A phenylalanine on one of the target's helices lies at the middle of this site, with nonpolar side chains beside it and polar and charged ones around the edge. The target is a bacterial PIN domain-containing protein, and the design is an 86-residue minibinder.

Target sequence: MGEKTKVVIDTNVIVSAFGWGGKPADVIRLITSGKILNFTSSEMFTELKKVVGYPRLAFSETSQAEIMEIIFNASSIVDIHESVNIIDDDAEDNKILECAISAGAEFVISGDKHLLTLKSFEGIKIVTPEDFIETWSLKK

Starting binder: QPNLTVLEIAKGVQRSAKAGNPRDLAAYLERLERKARRSRQREEAQALARELMRHAGDSEYLKSEENLQRFNRILFRLYMILDADQ

Structure prediction before any mutation:
Amino acid sequence: MGEKTKVVIDTNVIVSAFGWGGKPADVIRLITSGKILNFTSSEMFTELKKVVGYPRLAFSETSQAEIMEIIFNASSIVDIHESVNIIDDDAEDNKILECAISAGAEFVISGDKHLLTLKSFEGIKIVTPEDFIETWSLKK
Amino acid sequence: QPNLTVLEIAKGVQRSAKAGNPRDLAAYLERLERKARRSRQREEAQALARELMRHAGDSEYLKSEENLQRFNRILFRLYMILDADQ
Repeated sequence: MGEKTKVVIDTNVIVSAFGWGGKPADVIRLITSGKILNFTSSEMFTELKKVVGYPRLAFSETSQAEIMEIIFNASSIVDIHESVNIIDDDAEDNKILECAISAGAEFVISGDKHLLTLKSFEGIKIVTPEDFIETWSLKK
Repeated sequence: QPNLTVLEIAKGVQRSAKAGNPRDLAAYLERLERKARRSRQREEAQALARELMRHAGDSEYLKSEENLQRFNRILFRLYMILDADQ
């Protein structure tokens, strides 16, 4: 088979995977098993650390560390080479797109309606975890 | 060498250790050790960095998957300390 699928996943997809399961957890299993290649950046990884610590999510300190360790080991990091300002006043969504461009990602996997409204950006498809898993299942 | 983030250096260590590239591994570890000297948790960070460097100096050690997993756990602990200094 050829080159593995490259993805960038939204922080909230990671949170949903570890907090609730479902299709987000299926995406994480594809990443941890090495069937797809996840990319992140220093800025996105810092954001993940902050978000898993939010009191309303009720992750224990042990769980927060485990989430960070799993993503640390399962993801590749990119140096950001390009500034992106597509979504005015949404620096976090622009950071995801910057990472995806720098990684040469095929997909951005997100539940964020602002990103999903774009549908695609410079050949990068923006999809939900559910749509990604459905597409993945059809490819085999 | 540019201003790499702590994450970028730590991932460089991990990649170099898995690939069996001792020159790159030593270079990345020296960068982490320098950051450990300036850490708010300097004693713990330096101890972790020294442990990584000791294991890196034994290339036969890192060929074991069990030992590489242990190496990566130590690496992640050091990363978390150094990142918290930001």

All structures and binding effects here are model predictions, and experiments might show something different.

That phenylalanine is the target's F72, which the binder meets with its helices 1 and 5. Each mutant is built on the incumbent, the best design so far, and compared with it. Substitutions are always in the binder.

## Mutant 1: L7→V

L7, in helix 1, packs against the target's S42, F45, F72 and I77. L7→V yields a much looser predicted binder. The model cannot place it with confidence, so no new contacts can be read. Valine is shorter and less suited to a helix, and probably fails to fill the space leucine occupies. L7 stays.

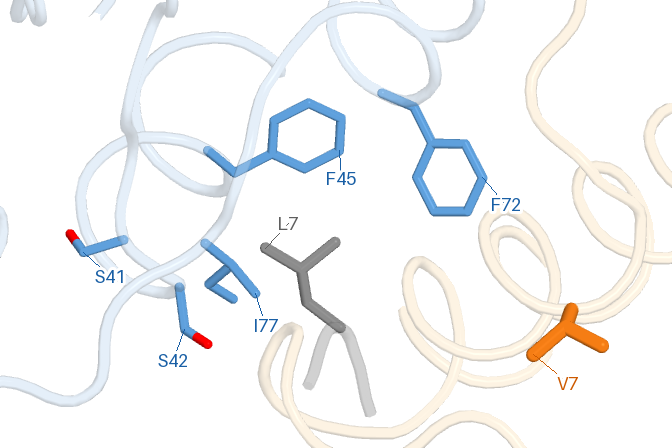
L7→V overlaid on the earlier pose near S42, F45, F72 and I77, with the old side chain gray, the new one orange and target residues blue. Only one of the repeated predictions is pictured each time, with dashes for its possible hydrogen bonds; a bond that most other predictions lack is treated as absent in the text.

## Mutant 2: A10→P

A10, also in helix 1, rests against the target's F72. Given A10→P, the binder is expected to bind far worse, and no reliable pose emerges. Proline lacks the amide hydrogen a helix needs and likely distorts this one just where it meets the target. A10 stays.

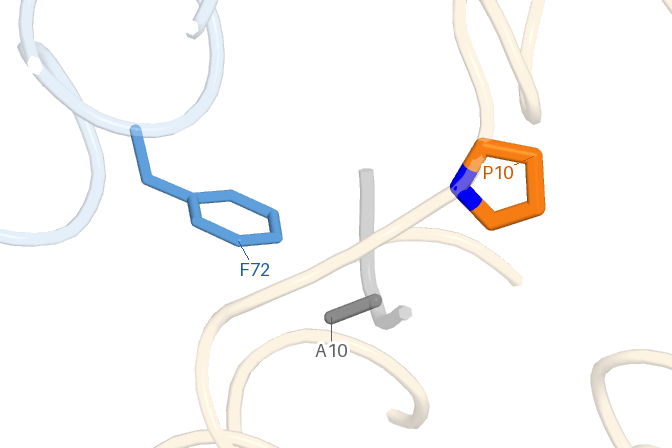
A10→P overlaid on the earlier pose beside the target's F72.

## Mutant 3: E8→D

E8, in helix 1, packs on the target's I77 and sits near the like charge of its D79. The prediction for E8→D is a regression from the incumbent. Aspartate hydrogen-bonds to the target's S42 and no longer crowds D79, but loses the I77 contact. That packing may be worth more than the new bond. The substitution is dropped.

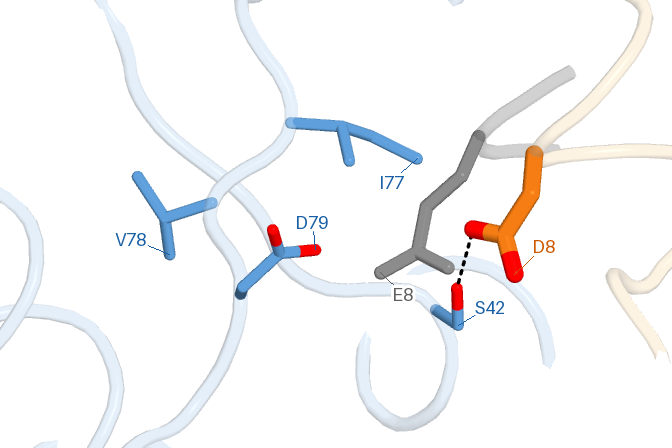
E8→D with the target's S42, I77 and D79.

## Mutant 4: A84→V

A84, in helix 5, only grazes the target's K49. For A84→V, the computed verdict is neutral. Valine makes the same glancing contact, so its extra bulk seems to find little to pack against. The incumbent stands.

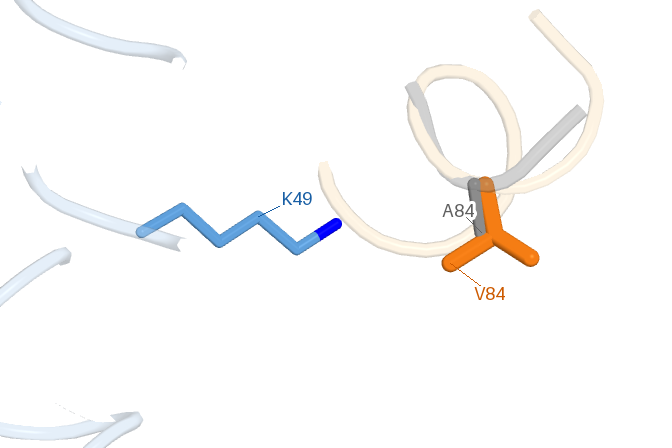
A84→V beside the target's K49.

## Mutant 5: L7→M

L7 lies among the target's S42, F45, F72 and I77. With L7→M, the binder is predicted to grip the target worse. Methionine reaches the same residues, but the binder's L75 loses its contact with F72. The longer, more flexible chain may fit less neatly and unsettle the neighboring packing. Leucine is retained.

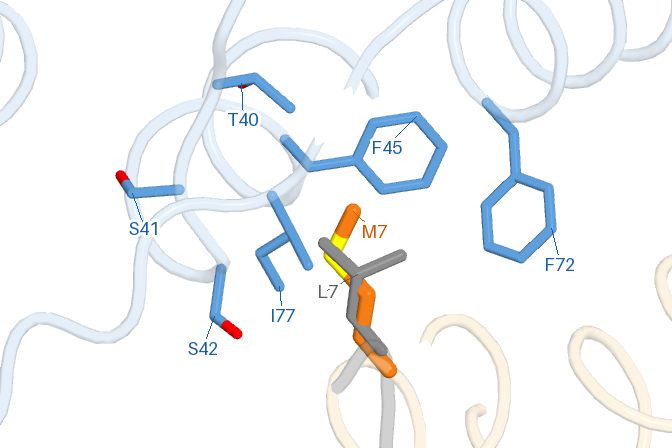
L7→M among the target's S42, F45, F72 and I77.

## Mutant 6: E8→M

E8 touches the target's I77 while holding its negative charge close to the target's D79. E8→M yields a tighter predicted binder. Methionine packs on both I77 and D79, although the binder's L7 loses touch with S42. The gain plausibly comes from removing the repulsion while keeping the reach that aspartate lacks. This mutant becomes the incumbent.

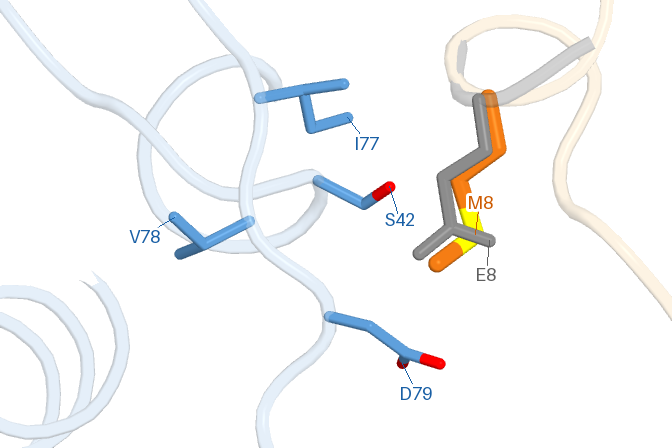
E8→M with the target's S42, I77 and D79.

## Mutant 7: A26→G

A26, in helix 2, has no lasting contact with the target. Given A26→G, the binder is expected to bind about the same. Glycine makes no steady contact either, and any cost to helix stability does not show in the outcome. The change is not carried forward.

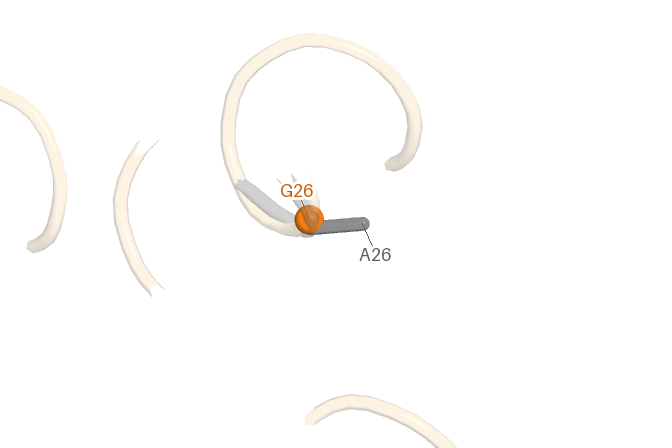
A26→G, with no target residue near enough to draw.

## Mutant 8: A10→E + M80→I

A10 sits against the target's F72, while M80, in helix 5, brushes its K49. The prediction for A10→E + M80→I is a large regression, with no trustworthy pose. Glutamate may force bulk and charge against the aromatic ring, and β-branched isoleucine may strain helix 5. Their effects cannot be separated, and both are dropped.

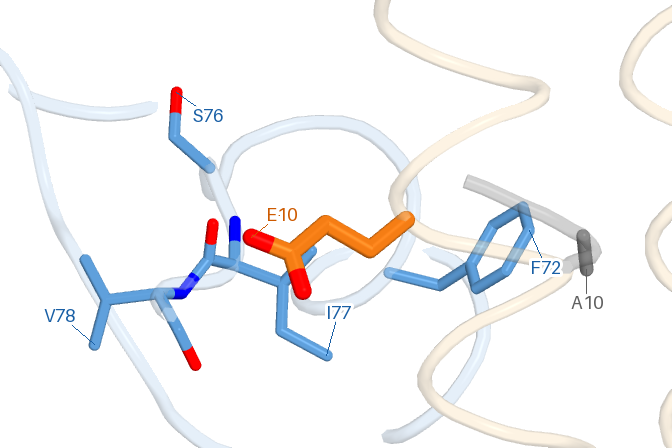
A10→E overlaid on the earlier pose near the target's F72 and I77.

## Mutant 9: K11→R + F76→S

K11, in helix 1, hydrogen-bonds to the backbone of the target's F72 and S75 and packs on F72 and I77. F76, in helix 5, covers the target's M68, E69 and F72. For K11→R + F76→S, the computed verdict is strongly unfavorable, and the pose is uncertain. Serine gives up a broad nonpolar surface, and arginine may not reproduce lysine's bonding geometry, though either could be responsible. Neither is kept.

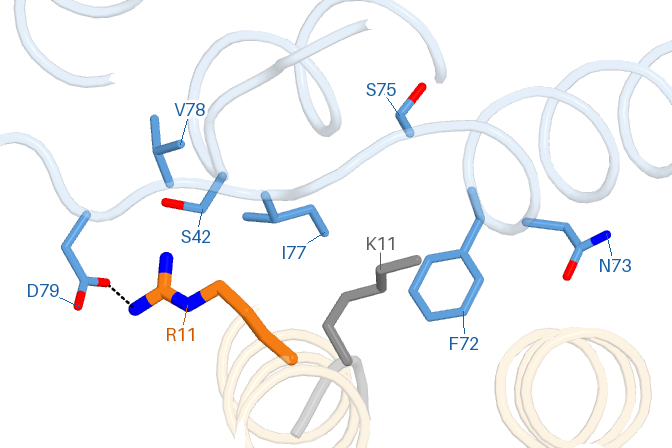
K11→R with the target's F72, N73, S75 and I77.

## Mutant 10: K11→L + Q14→Y

K11 bonds to the target's backbone at F72 and S75, and Q14, a helical turn along, hydrogen-bonds to the target's N73. With K11→L + Q14→Y, the binder is predicted to grip far worse, and it cannot be placed reliably. Leucine's side chain forms no hydrogen bonds, and tyrosine may be too large to stand in for glutamine. The blame cannot be divided, and the incumbent stands.

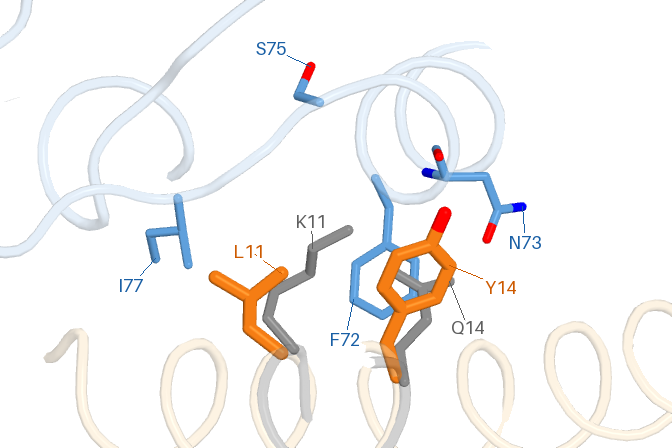
K11→L + Q14→Y overlaid on the earlier pose near the target's F72, N73, S75 and I77.

## Mutant 11: L25→A + Y79→F

L25, in helix 2, makes no steady target contact. The binder's Y79, in helix 5, packs on the target's F45, though in the incumbent it no longer touches F72 as it did at the start. L25→A + Y79→F yields a tighter predicted binder. A25 stays clear of the target, while F79 packs on both F45 and F72. Losing the hydroxyl may let the ring settle into this nonpolar patch, but an indirect effect of A25 cannot be excluded. Both substitutions join the incumbent.

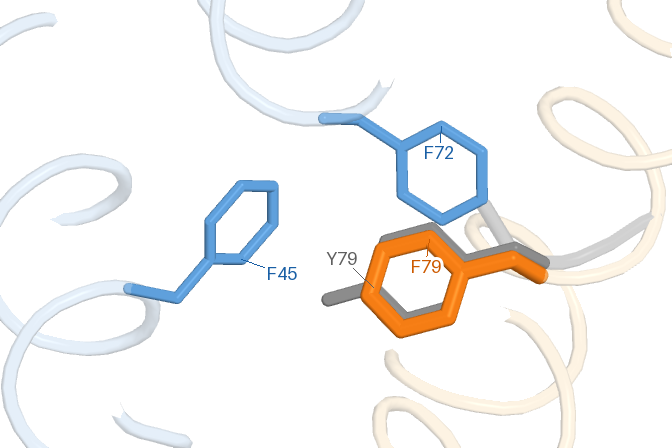
Y79→F with the target's F45 and F72.

## Mutant 12: D83→K

D83, in helix 5, forms a salt bridge with the target's K49. Given D83→K, the binder is expected to bind far worse. The new lysine packs on and hydrogen-bonds to the target's T46, and the binder's M80 gains packing on K49. These contacts apparently cannot make up for trading the salt bridge for a positive charge near K49. D83 stays.

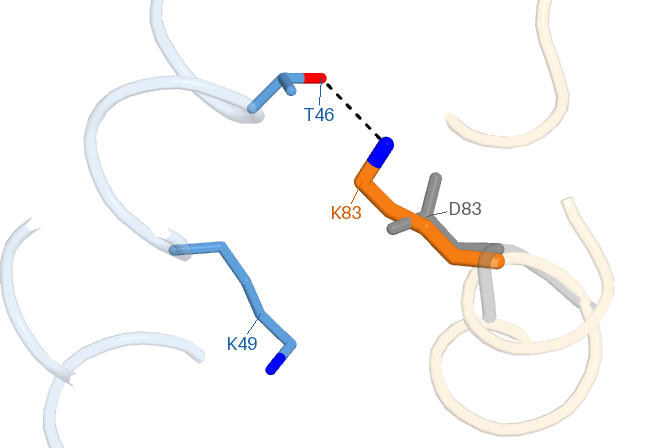
D83→K with the target's T46 and K49.

## Mutant 13: N3→D + L7→Q

N3, in the opening loop, has no regular target contact, while L7 packs on the target's F45, F72 and I77. The prediction for N3→D + L7→Q is a large regression, without a dependable pose. A polar amide in that nonpolar hollow is the likelier cause, given the earlier results at position 7, though N3→D is not tested alone. Both are dropped.

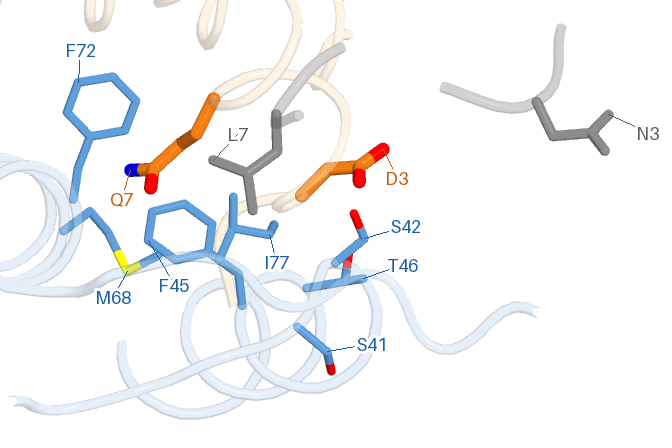
N3→D + L7→Q overlaid on the earlier pose near the target's S42, F45, F72 and I77.

## Mutant 14: R73→H

The binder's R73, in helix 5, makes only faint contact with the target's E69. For R73→H, the computed verdict is favorable. Histidine both hydrogen-bonds to E69 and packs against it. Arginine has the complementary charge, but the compact ring seems to put a hydrogen-bond donor where the glutamate can use it. This mutant becomes the incumbent.

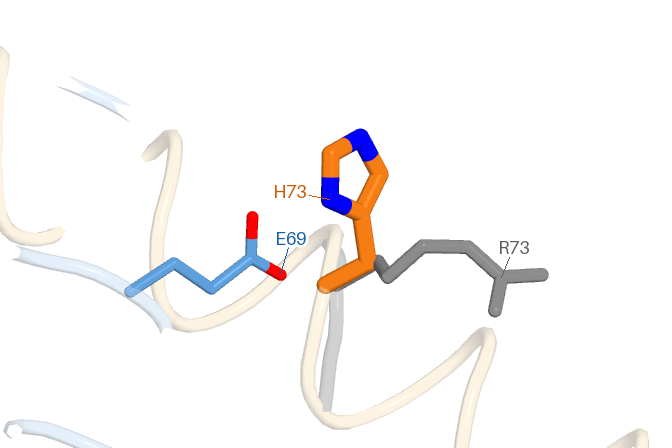
R73→H beside the target's E69.

## Mutant 15: F76→N

The binder's F76 lies across the target's M68, E69 and F72. With F76→N, the binder is predicted to grip far worse, and the model settles on no convincing pose. Asparagine is small and polar, and probably leaves this stretch of target helix poorly covered. F76 stays.

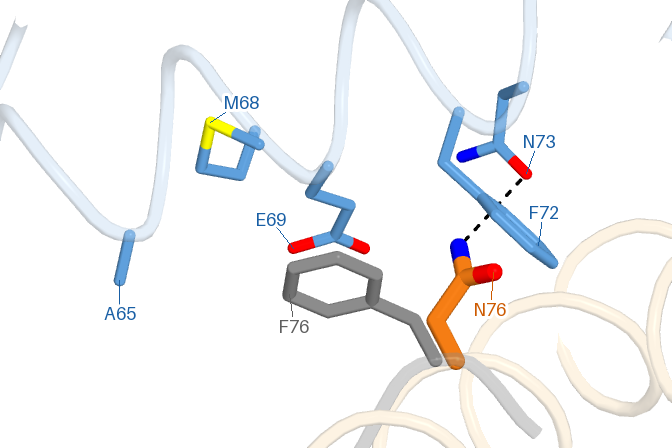
F76→N overlaid on the earlier pose near the target's M68, E69 and F72.

## Mutant 16: F76→L

F76 presents a flat aromatic ring to the target's M68, E69 and F72. F76→L yields a much looser predicted binder, also with an uncertain pose. Since leucine fares badly as asparagine does, nonpolar character alone appears insufficient, and the ring's size and shape likely matter. The incumbent stands.

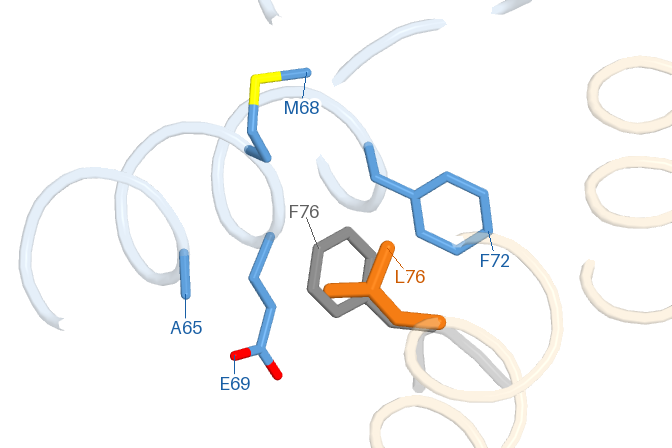
F76→L overlaid on the earlier pose near the target's M68, E69 and F72.

## The final design

The best design is mutant 14, carrying E8→M + L25→A + R73→H + Y79→F. It is predicted to bind far better than the starting binder, with a confidently modelled interface.

Final binder: QPNLTVLMIAKGVQRSAKAGNPRDAAAYLERLERKARRSRQREEAQALARELMRHAGDSEYLKSEENLQRFNHILFRLFMILDADQ

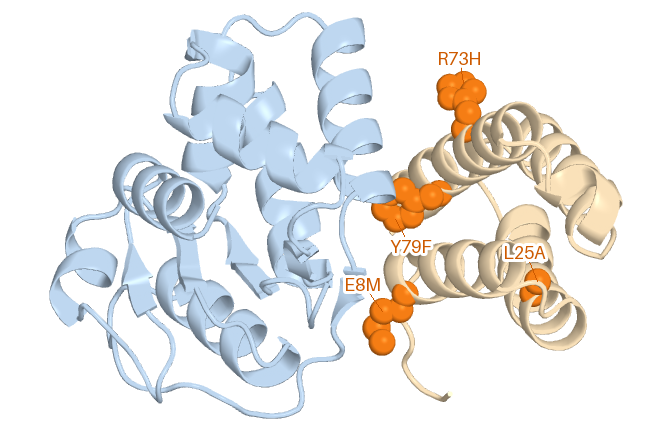
The whole final complex, with the target pale blue, the binder pale orange and side chains that differ from the start as orange spheres.

The predictions favor a binder that closely surrounds the target's F72 and extends that packing to F45, M68 and I77. On the binder, this means leucine at 7, phenylalanine at 76 and alanine at 10, supported by L75. Phenylalanine also looks suitable at 79, although it is tested only alongside L25→A.

Around this core, they favor methionine at binder position 8, against the target's I77 and D79, histidine at 73 for the target's E69, and an acid at 83 for its K49, which the binder's M80 also touches. The binder's K11 and Q14 supply hydrogen bonds that seem worth keeping, though neither is changed alone. Its T5 bonds to the target's S42 and is untested. The changes tried at binder positions 26 and 84 make little difference.

The predictions argue against proline at binder position 10, smaller, polar or more flexible replacements for L7, loss of the ring at 76, an acid at 8 and a positive charge facing the target's K49.